# Mutating an antibody Fv against an archaeal DUF59 protein

The target is a DUF59 domain-containing protein from Archaea.

Target sequence: MPMMTDLAEEVRKALAKLRNPVSNAPEIFLECDVVIEKMGENILHIILYARDPYSPKLLIYAEAAKRIASKTPGVAKVYVEVRNHFMAEQINLMLNG

Starting Fv, numbered sequentially along each chain: VH: QVQLQQPGAELVQPGTSVRLSCKASGYTFTDDYMHWVKQRPGQGLEWIGEIDPEKGTTNYNEKFKTKATLTVDKSSSTAYMQLSSLTSEDSAVYYCTRSLLDFSSVDYWGQGTLVTVSA VL: DIQMTQSPASLSASVGETVTITCRASGNILGRLAWYQQKQGKSPQLLVYNAENLADGVPSRFSGSESGTQYSLKINSLQPEDFGSYYCQHLVSFKLTFGSGTKLELK

In silico complex, binder last:
């Protein structure tokens, strides 16, 4: 059935709803390469690869990604990880601590 | 046109519980988190907690975990907060407020319910 | 936990003056800061989110800025309707926390 719900695809659609108010472009995807992996039934791992390793706003987008994905129907748990950023370790502690 | 409608006042007895309501209109209720905030007379703002109306999941300020219980009724687009074991410390205005899409802040506030716990 | 220090606690100013209110974070909050105005007897209203973005309908005489862990709200050319209380609010680790407030009074 091609109509089976793909949870990762539903989350990707939800993340794209956060738009830049001026450009109307999807902010998270402008700032990051986004990888979504399944870690178990209804459990997702979202990896955000920063395009700018010094972005001052990466925590904003990472927290938004976690909250948007967490409220997507069918998602029980979300882990968000940031990579390729000079504060990645600190951001990951704030997201997951 | 977003509106969060709260009753103006509640007079309650010490040791009892009260359930405060917040009826949302002008947007899709389940799209955004609902937050509750306390303000004692002449004092600042304290965040109590939040609820996701879609899933019913909650996140509380630790100070309020045993005082407040957040629920929703999706069919009436209404958020509720129950305050238990009321004392004079609970006399305050209580606001409901809606989060922005990026979850960084809150943008629309109810007019607040003044709760008075009589001696 | 990250602590916010809002200053000043009160401020007297005249119509037409420019004022600045500050909040300092004890750790890095990476721009996750908002500003609210509360007029006497009314609900708070959002002025600025994510440190620098004006909320819809907020006059351009309001502006937010950030420098390191210090965040500022500037009000250019105060109007009579600007007097009231102002609060910063930060979000870190999914917890909202409000600053202690600044009461802006007519001199």

All structures and binding effects described here are model predictions, and none is an experimental finding.

## Round 1: heavy-chain Y33->L

All told, the heavy-chain Y33->L variant is predicted to bind the target more weakly than the starting design, our first incumbent. Y33, in CDR-H1, lies against R67 and K71 on a target helix. With leucine, the model cannot place the binder reliably. A flat ring is a good partner for the long stems of arginine and lysine, and a shorter, branched side chain may cover them less well. Y33 stays.

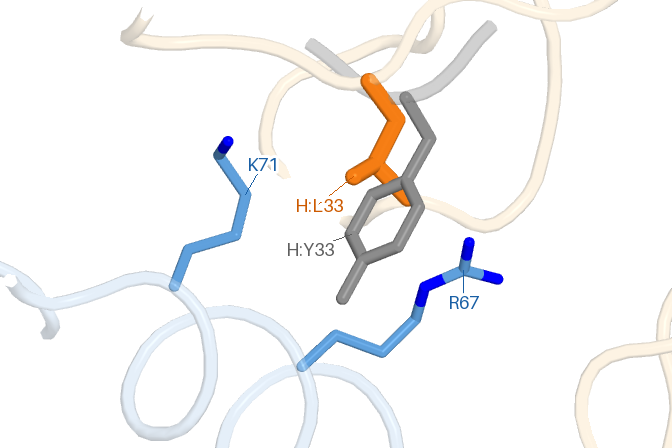
Heavy-chain Y33->L beside target R67 and K71, with the old side chain in gray, the new one in orange and target residues in blue. In every panel, a dashed line is a polar contact in that particular model; a bond that most other predictions lack is treated as absent in the text.

## Round 2: heavy-chain F103->I

Swapping in heavy-chain F103->I is expected to leave the Fv a weaker binder. F103 extends from CDR-H3 onto target R67 and I68, and the isoleucine variant has no dependable docked structure. Both side chains are hydrophobic, so the ring's shape and reach probably matter as well as its greasiness. The incumbent is unchanged.

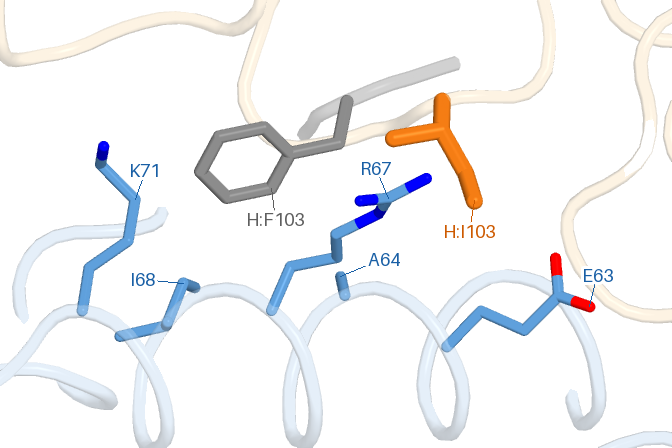
Heavy-chain F103->I, with target A64, R67, I68 and K71.

## Round 3: heavy-chain D52->N + L101->R

After heavy-chain D52->N + L101->R, the binder is predicted to bind far more loosely. D52, in CDR-H2, forms a salt bridge with target K71, while L101, in CDR-H3, rests on target L18. Asparagine gives up the negative charge, and arginine brings a positive one to a nonpolar contact. Either could hurt, but the variant's placement is uncertain and the effects cannot be separated. Neither is kept.

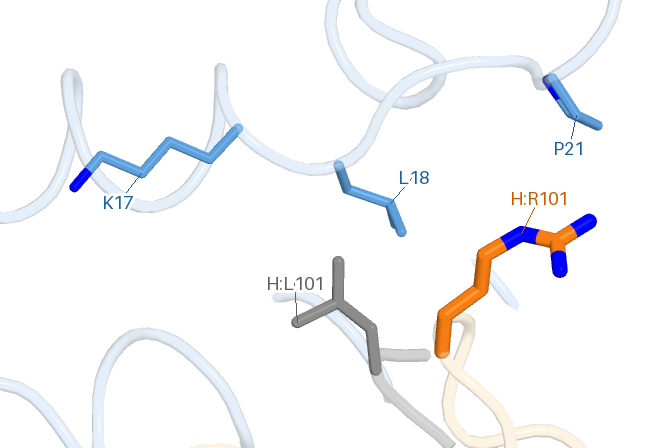
Heavy-chain L101->R near target K17, L18 and P21.

## Round 4: light-chain F94->Y

The light-chain F94->Y variant binds more weakly in the model. F94, in CDR-L3, sits against target E63, K66 and R67, whereas tyrosine only grazes R67. The sole chemical difference is a hydroxyl, which in this setting may keep the ring from settling against the helix. The incumbent keeps F94.

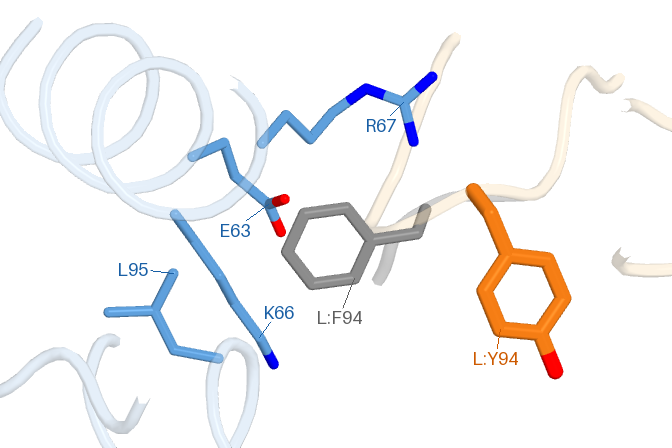
Light-chain F94->Y, with target E63, K66, R67 and L95.

## Round 5: heavy-chain D102->G + light-chain S93->A

Swapping in heavy-chain D102->G + light-chain S93->A should, by prediction, make a much weaker binder. Heavy-chain D102 contacts target L18. Light-chain S93 hydrogen-bonds through its backbone to target E63 and through its hydroxyl to the backbone of target M94. Glycine removes a side chain and can loosen CDR-H3, while alanine removes that hydroxyl. No trustworthy complex emerges to show which matters more, and both are dropped.

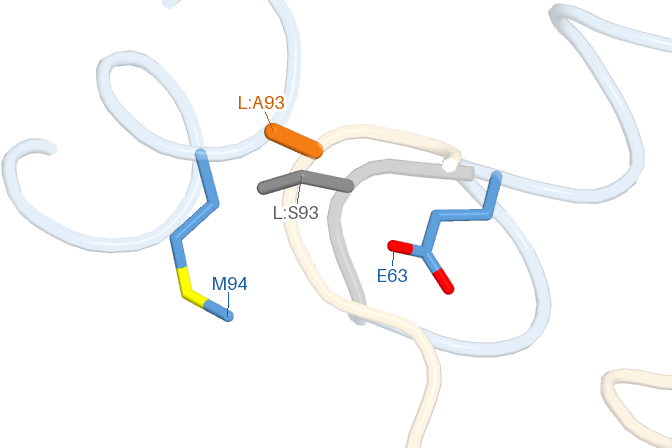
Light-chain S93->A beside target E63 and M94.

## Round 6: heavy-chain Y33->D + light-chain S93->R

After heavy-chain Y33->D + light-chain S93->R, the modelled binding is far looser, and the docking is unresolved. Aspartate might seem a natural partner for target R67 and K71, but it sacrifices the ring that lies against them. Arginine puts a long, charged chain where serine bonds closely to the backbone of target M94. Both are plausible liabilities, and the incumbent stands.

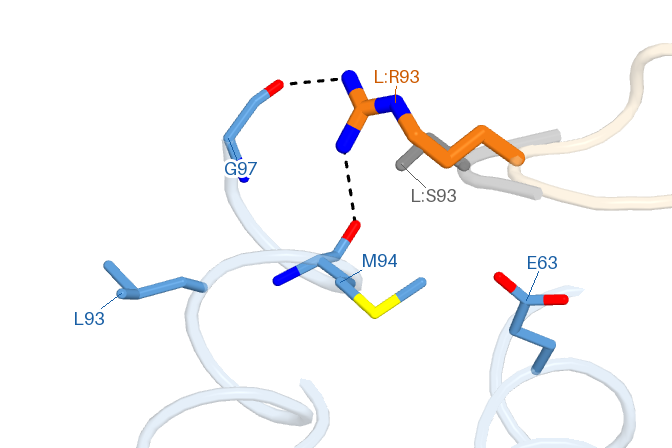
Light-chain S93->R among target E63, L93, M94 and G97.

## Round 7: heavy-chain Y33->F + K55->Q

All told, the heavy-chain Y33->F + K55->Q variant is predicted to bind much more weakly. K55, in CDR-H2, leans on target K71 and hydrogen-bonds to the backbone of target S70, T72 and V75, where the helix runs into a loop. Glutamine is shorter and neutral, so it may serve those carbonyls poorly. Phenylalanine keeps the ring of heavy-chain Y33 but loses its hydroxyl. The model settles on no clear arrangement, and neither mutation can be singled out. Both are discarded.

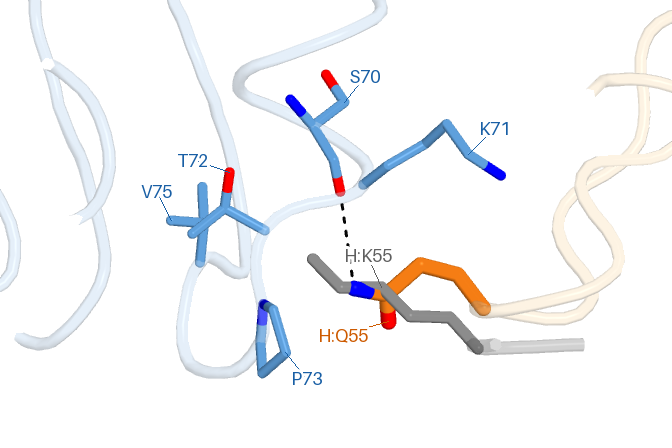
Heavy-chain K55->Q, with target S70, K71, T72, P73 and V75.

## Round 8: heavy-chain D32->A + light-chain L91->K

Swapping in heavy-chain D32->A + light-chain L91->K is expected to weaken binding greatly. Heavy-chain D32 only brushes target K71, and light-chain L91 is just as marginal against target E63. Such slight contacts do not explain the loss, and the variant gives no reliable structure to inspect. These residues may help shape their loops, or the new lysine may sit badly near target R67. The starting design remains the incumbent.

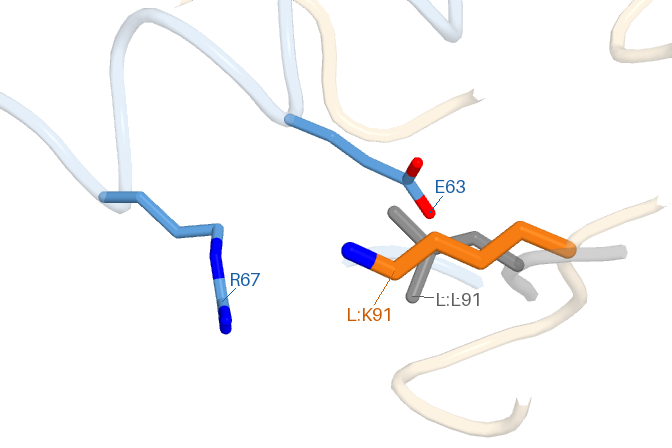
Light-chain L91->K near target E63 and R67.

## Round 9: light-chain L30->E

After light-chain L30->E, the predicted binding is looser. L30, in CDR-L1, meets a hydrophobic patch formed by target L59 and I91. Glutamate still touches L59 and adds a hydrogen bond to its backbone, but loses I91. Elsewhere, heavy-chain D52 no longer packs against target K71, nor light-chain V92 against target M94. The new bond probably cannot repay the cost of putting a charge on a greasy surface. L30 is retained.

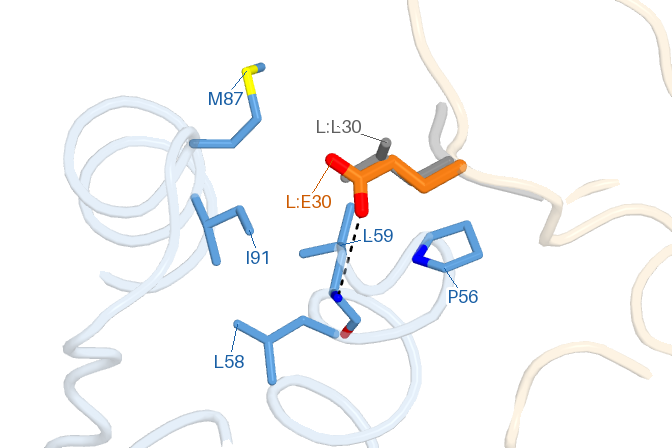
Light-chain L30->E, with target P56, L59, M87 and I91.

## Round 10: light-chain R32->S

The light-chain R32->S variant is computed to bind the target more strongly. R32, in CDR-L1, lies against target I60 and E63 and forms a salt bridge with E63. Serine gives that up and only skims target L59 and I60.

The gains appear elsewhere. Heavy-chain Y33 now hydrogen-bonds to the backbone of target R67, heavy-chain E54 reaches target P73, and light-chain I2 meets target M94. In exchange, heavy-chain D102 leaves target L18 and light-chain F94 stops packing against target E63. Removing the bulky arginine may let the whole Fv seat better, which would outweigh the salt bridge. This variant becomes the incumbent.

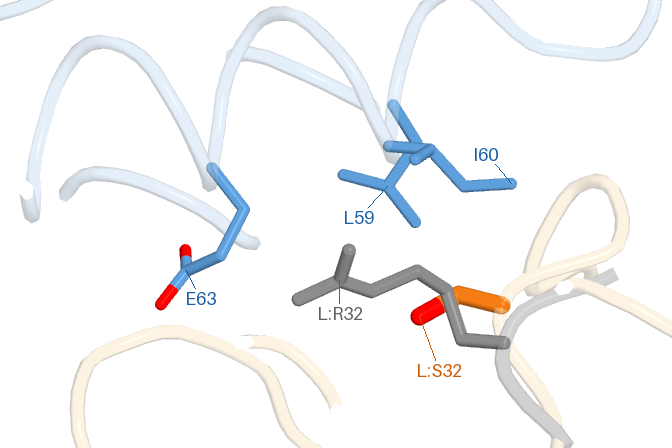
Light-chain R32->S beside target L59, I60 and E63.

## Round 11: heavy-chain Y33->Q + F103->W

Swapping in heavy-chain Y33->Q + F103->W leaves a far weaker binder in the prediction, with no well-defined position on the target. In the incumbent, both residues pack and hydrogen-bond at target R67, with Y33 also covering target K71 and F103 target I68. Glutamine removes one ring and tryptophan enlarges the other, so a gap, crowding or both could be responsible. Neither is carried forward.

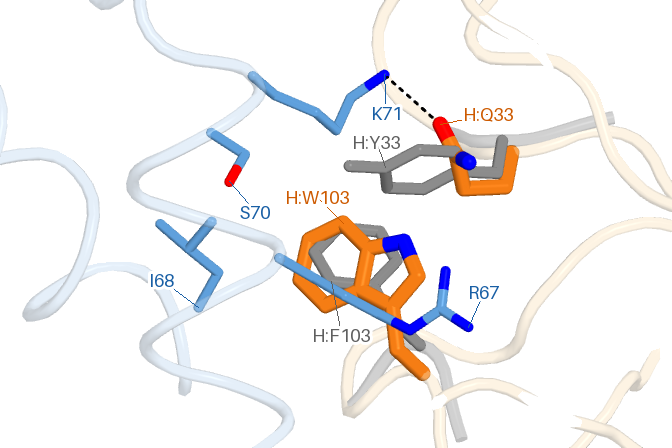
Heavy-chain Y33->Q + F103->W around target R67, I68, S70 and K71.

## Round 12: heavy-chain L100->G + light-chain E52->D

After heavy-chain L100->G + light-chain E52->D, the binder is predicted to bind tighter. Heavy-chain position 100, in CDR-H3, has no consistent target contact before or after. Light-chain E52, in CDR-L2, just reaches target K57, and the shorter aspartate makes no lasting contact.

The effect therefore looks indirect. Heavy-chain D102 regains target L18 and adds target I60, and the backbone of heavy-chain D32 hydrogen-bonds to target K71, although heavy-chain E54 loses target P73. Glycine may let CDR-H3 adopt a better shape, but the credit belongs to the pair. Both join light-chain R32->S in the new incumbent.

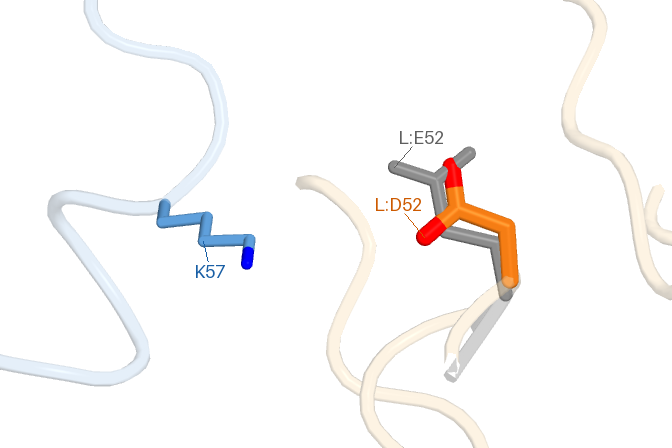
Light-chain E52->D near target K57.

## Round 13: heavy-chain K55->L

All told, the heavy-chain K55->L variant is expected to bind more weakly. Leucine cannot make lysine's hydrogen bonds to the backbone of target S70, T72 and V75, and it scarcely reaches target S70 and K71. Heavy-chain D32 and F103 also lose their hold on K71. New contacts, including heavy-chain F103 with target A64 and light-chain F94 with target E63, apparently do not compensate. This single mutation suggests that the end of the helix favors lysine's charged, hydrogen-donating tip. K55 stays.

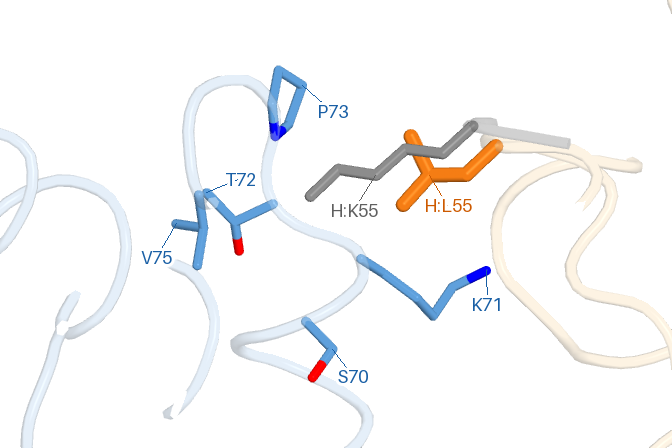
Heavy-chain K55->L, with target S70, K71, T72, P73 and V75.

## Round 14: light-chain F94->Y

Swapping light-chain F94->Y into the current incumbent gives about equally good predicted binding. This time tyrosine preserves the packing against target K66 and R67, though the backbone hydrogen bond to target E63 disappears. Light-chain S93 shifts its bond from target L95 to M94, light-chain L91 leaves target E63, and heavy-chain D32 loses its bond to target K71. The contrast with round 4 suggests that the hydroxyl's cost depends on how the rest of the Fv sits. With no gain, F94 is kept.

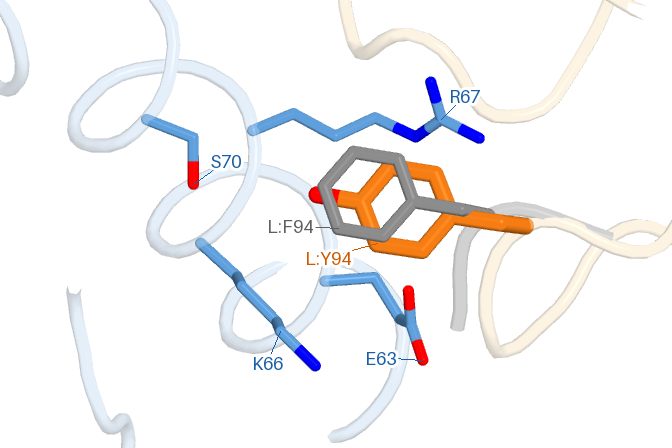
Light-chain F94->Y, with target E63, K66, R67 and S70.

## Round 15: light-chain N28->I

After light-chain N28->I, the modelled binding is much as before. Both residues rest on target M87 from CDR-L1. Heavy-chain E54 regains target P73, while light-chain S32 slips off target I60. Isoleucine looks like the better match for methionine, but the contact may be too peripheral to reward it. The incumbent keeps N28.

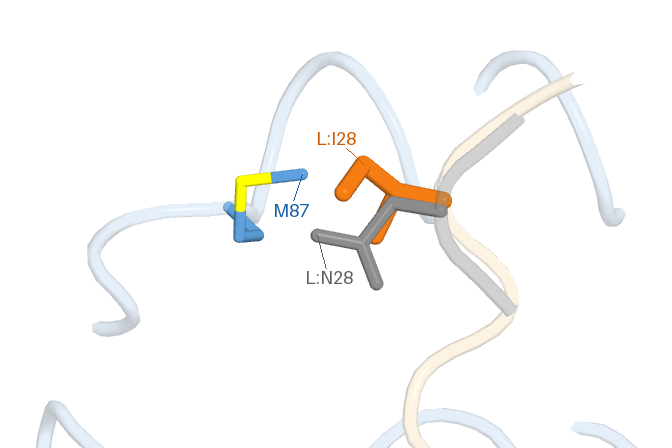
Light-chain N28->I beside target M87.

## Round 16: heavy-chain F103->D + light-chain K95->R

The heavy-chain F103->D + light-chain K95->R variant is predicted to bind far more weakly. Heavy-chain F103 covers target R67, I68 and K71. Aspartate trades that packing for a salt bridge with K71 and a backbone hydrogen bond to R67, while heavy-chain D102 and light-chain S32 both lose target I60. Light-chain position 95 has no stable target contact with either residue. Losing the ring is the likelier cause, in line with round 2, though the pairing prevents a firm assignment. Neither is adopted.

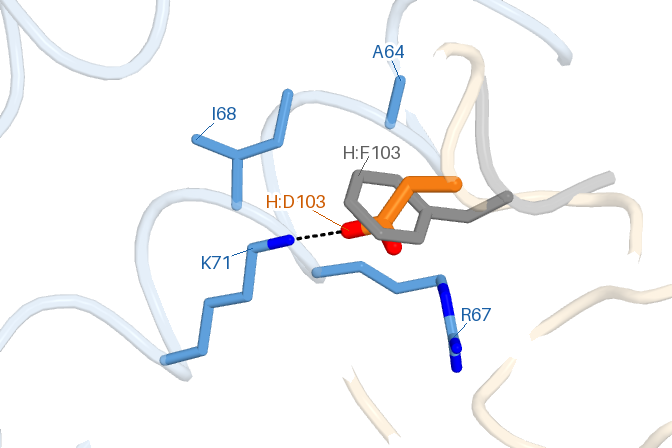
Heavy-chain F103->D, with target A64, R67, I68 and K71.

## The resulting design

The best design is the incumbent from round 12, carrying heavy-chain L100->G + light-chain R32->S + light-chain E52->D. It has a confidently modelled interface and is predicted to bind far more strongly than the starting Fv.

Final sequences: VH: QVQLQQPGAELVQPGTSVRLSCKASGYTFTDDYMHWVKQRPGQGLEWIGEIDPEKGTTNYNEKFKTKATLTVDKSSSTAYMQLSSLTSEDSAVYYCTRSGLDFSSVDYWGQGTLVTVSA VL: DIQMTQSPASLSASVGETVTITCRASGNILGSLAWYQQKQGKSPQLLVYNADNLADGVPSRFSGSESGTQYSLKINSLQPEDFGSYYCQHLVSFKLTFGSGTKLELK

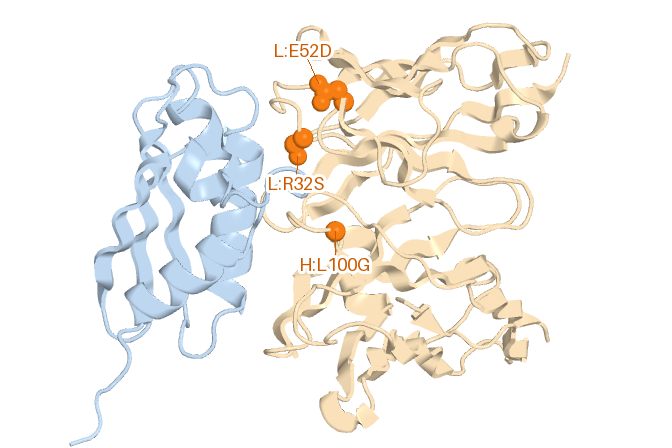
The whole final complex, with the target in pale blue, the binder in pale orange and side chains that differ from the start as orange spheres.

## What this target wants from a binder

The predictions favor a binder centered on target R67 and K71, with aromatic rings at heavy-chain Y33 and F103 lying against them. Heavy-chain E50 and D52 supply the matching negative charges, and the backbone of heavy-chain T30 and D32 bonds to K71, though none of these was tested alone. At the helix end, the model prefers heavy-chain K55 donating hydrogen bonds to the target backbone.

On the light chain, the predictions favor hydrophobic L30 against target L59, M87 and I91, and a small serine at position 32 beside target I60. Light-chain S93 provides hydrogen bonds to target E63 and L95, while light-chain F94 covers target K66 and R67, with tyrosine at best its equal. Light-chain position 28 accepts asparagine or isoleucine, and heavy-chain G100 and light-chain D52 are favored as a pair.

The predictions argue against replacing the heavy-chain rings with aliphatic side chains, putting an acid on the hydrophobic patch, or trading good packing for an extra polar bond. Even a salt bridge, such as that of light-chain R32, can be worth giving up when the rest of the modelled interface fits better without it.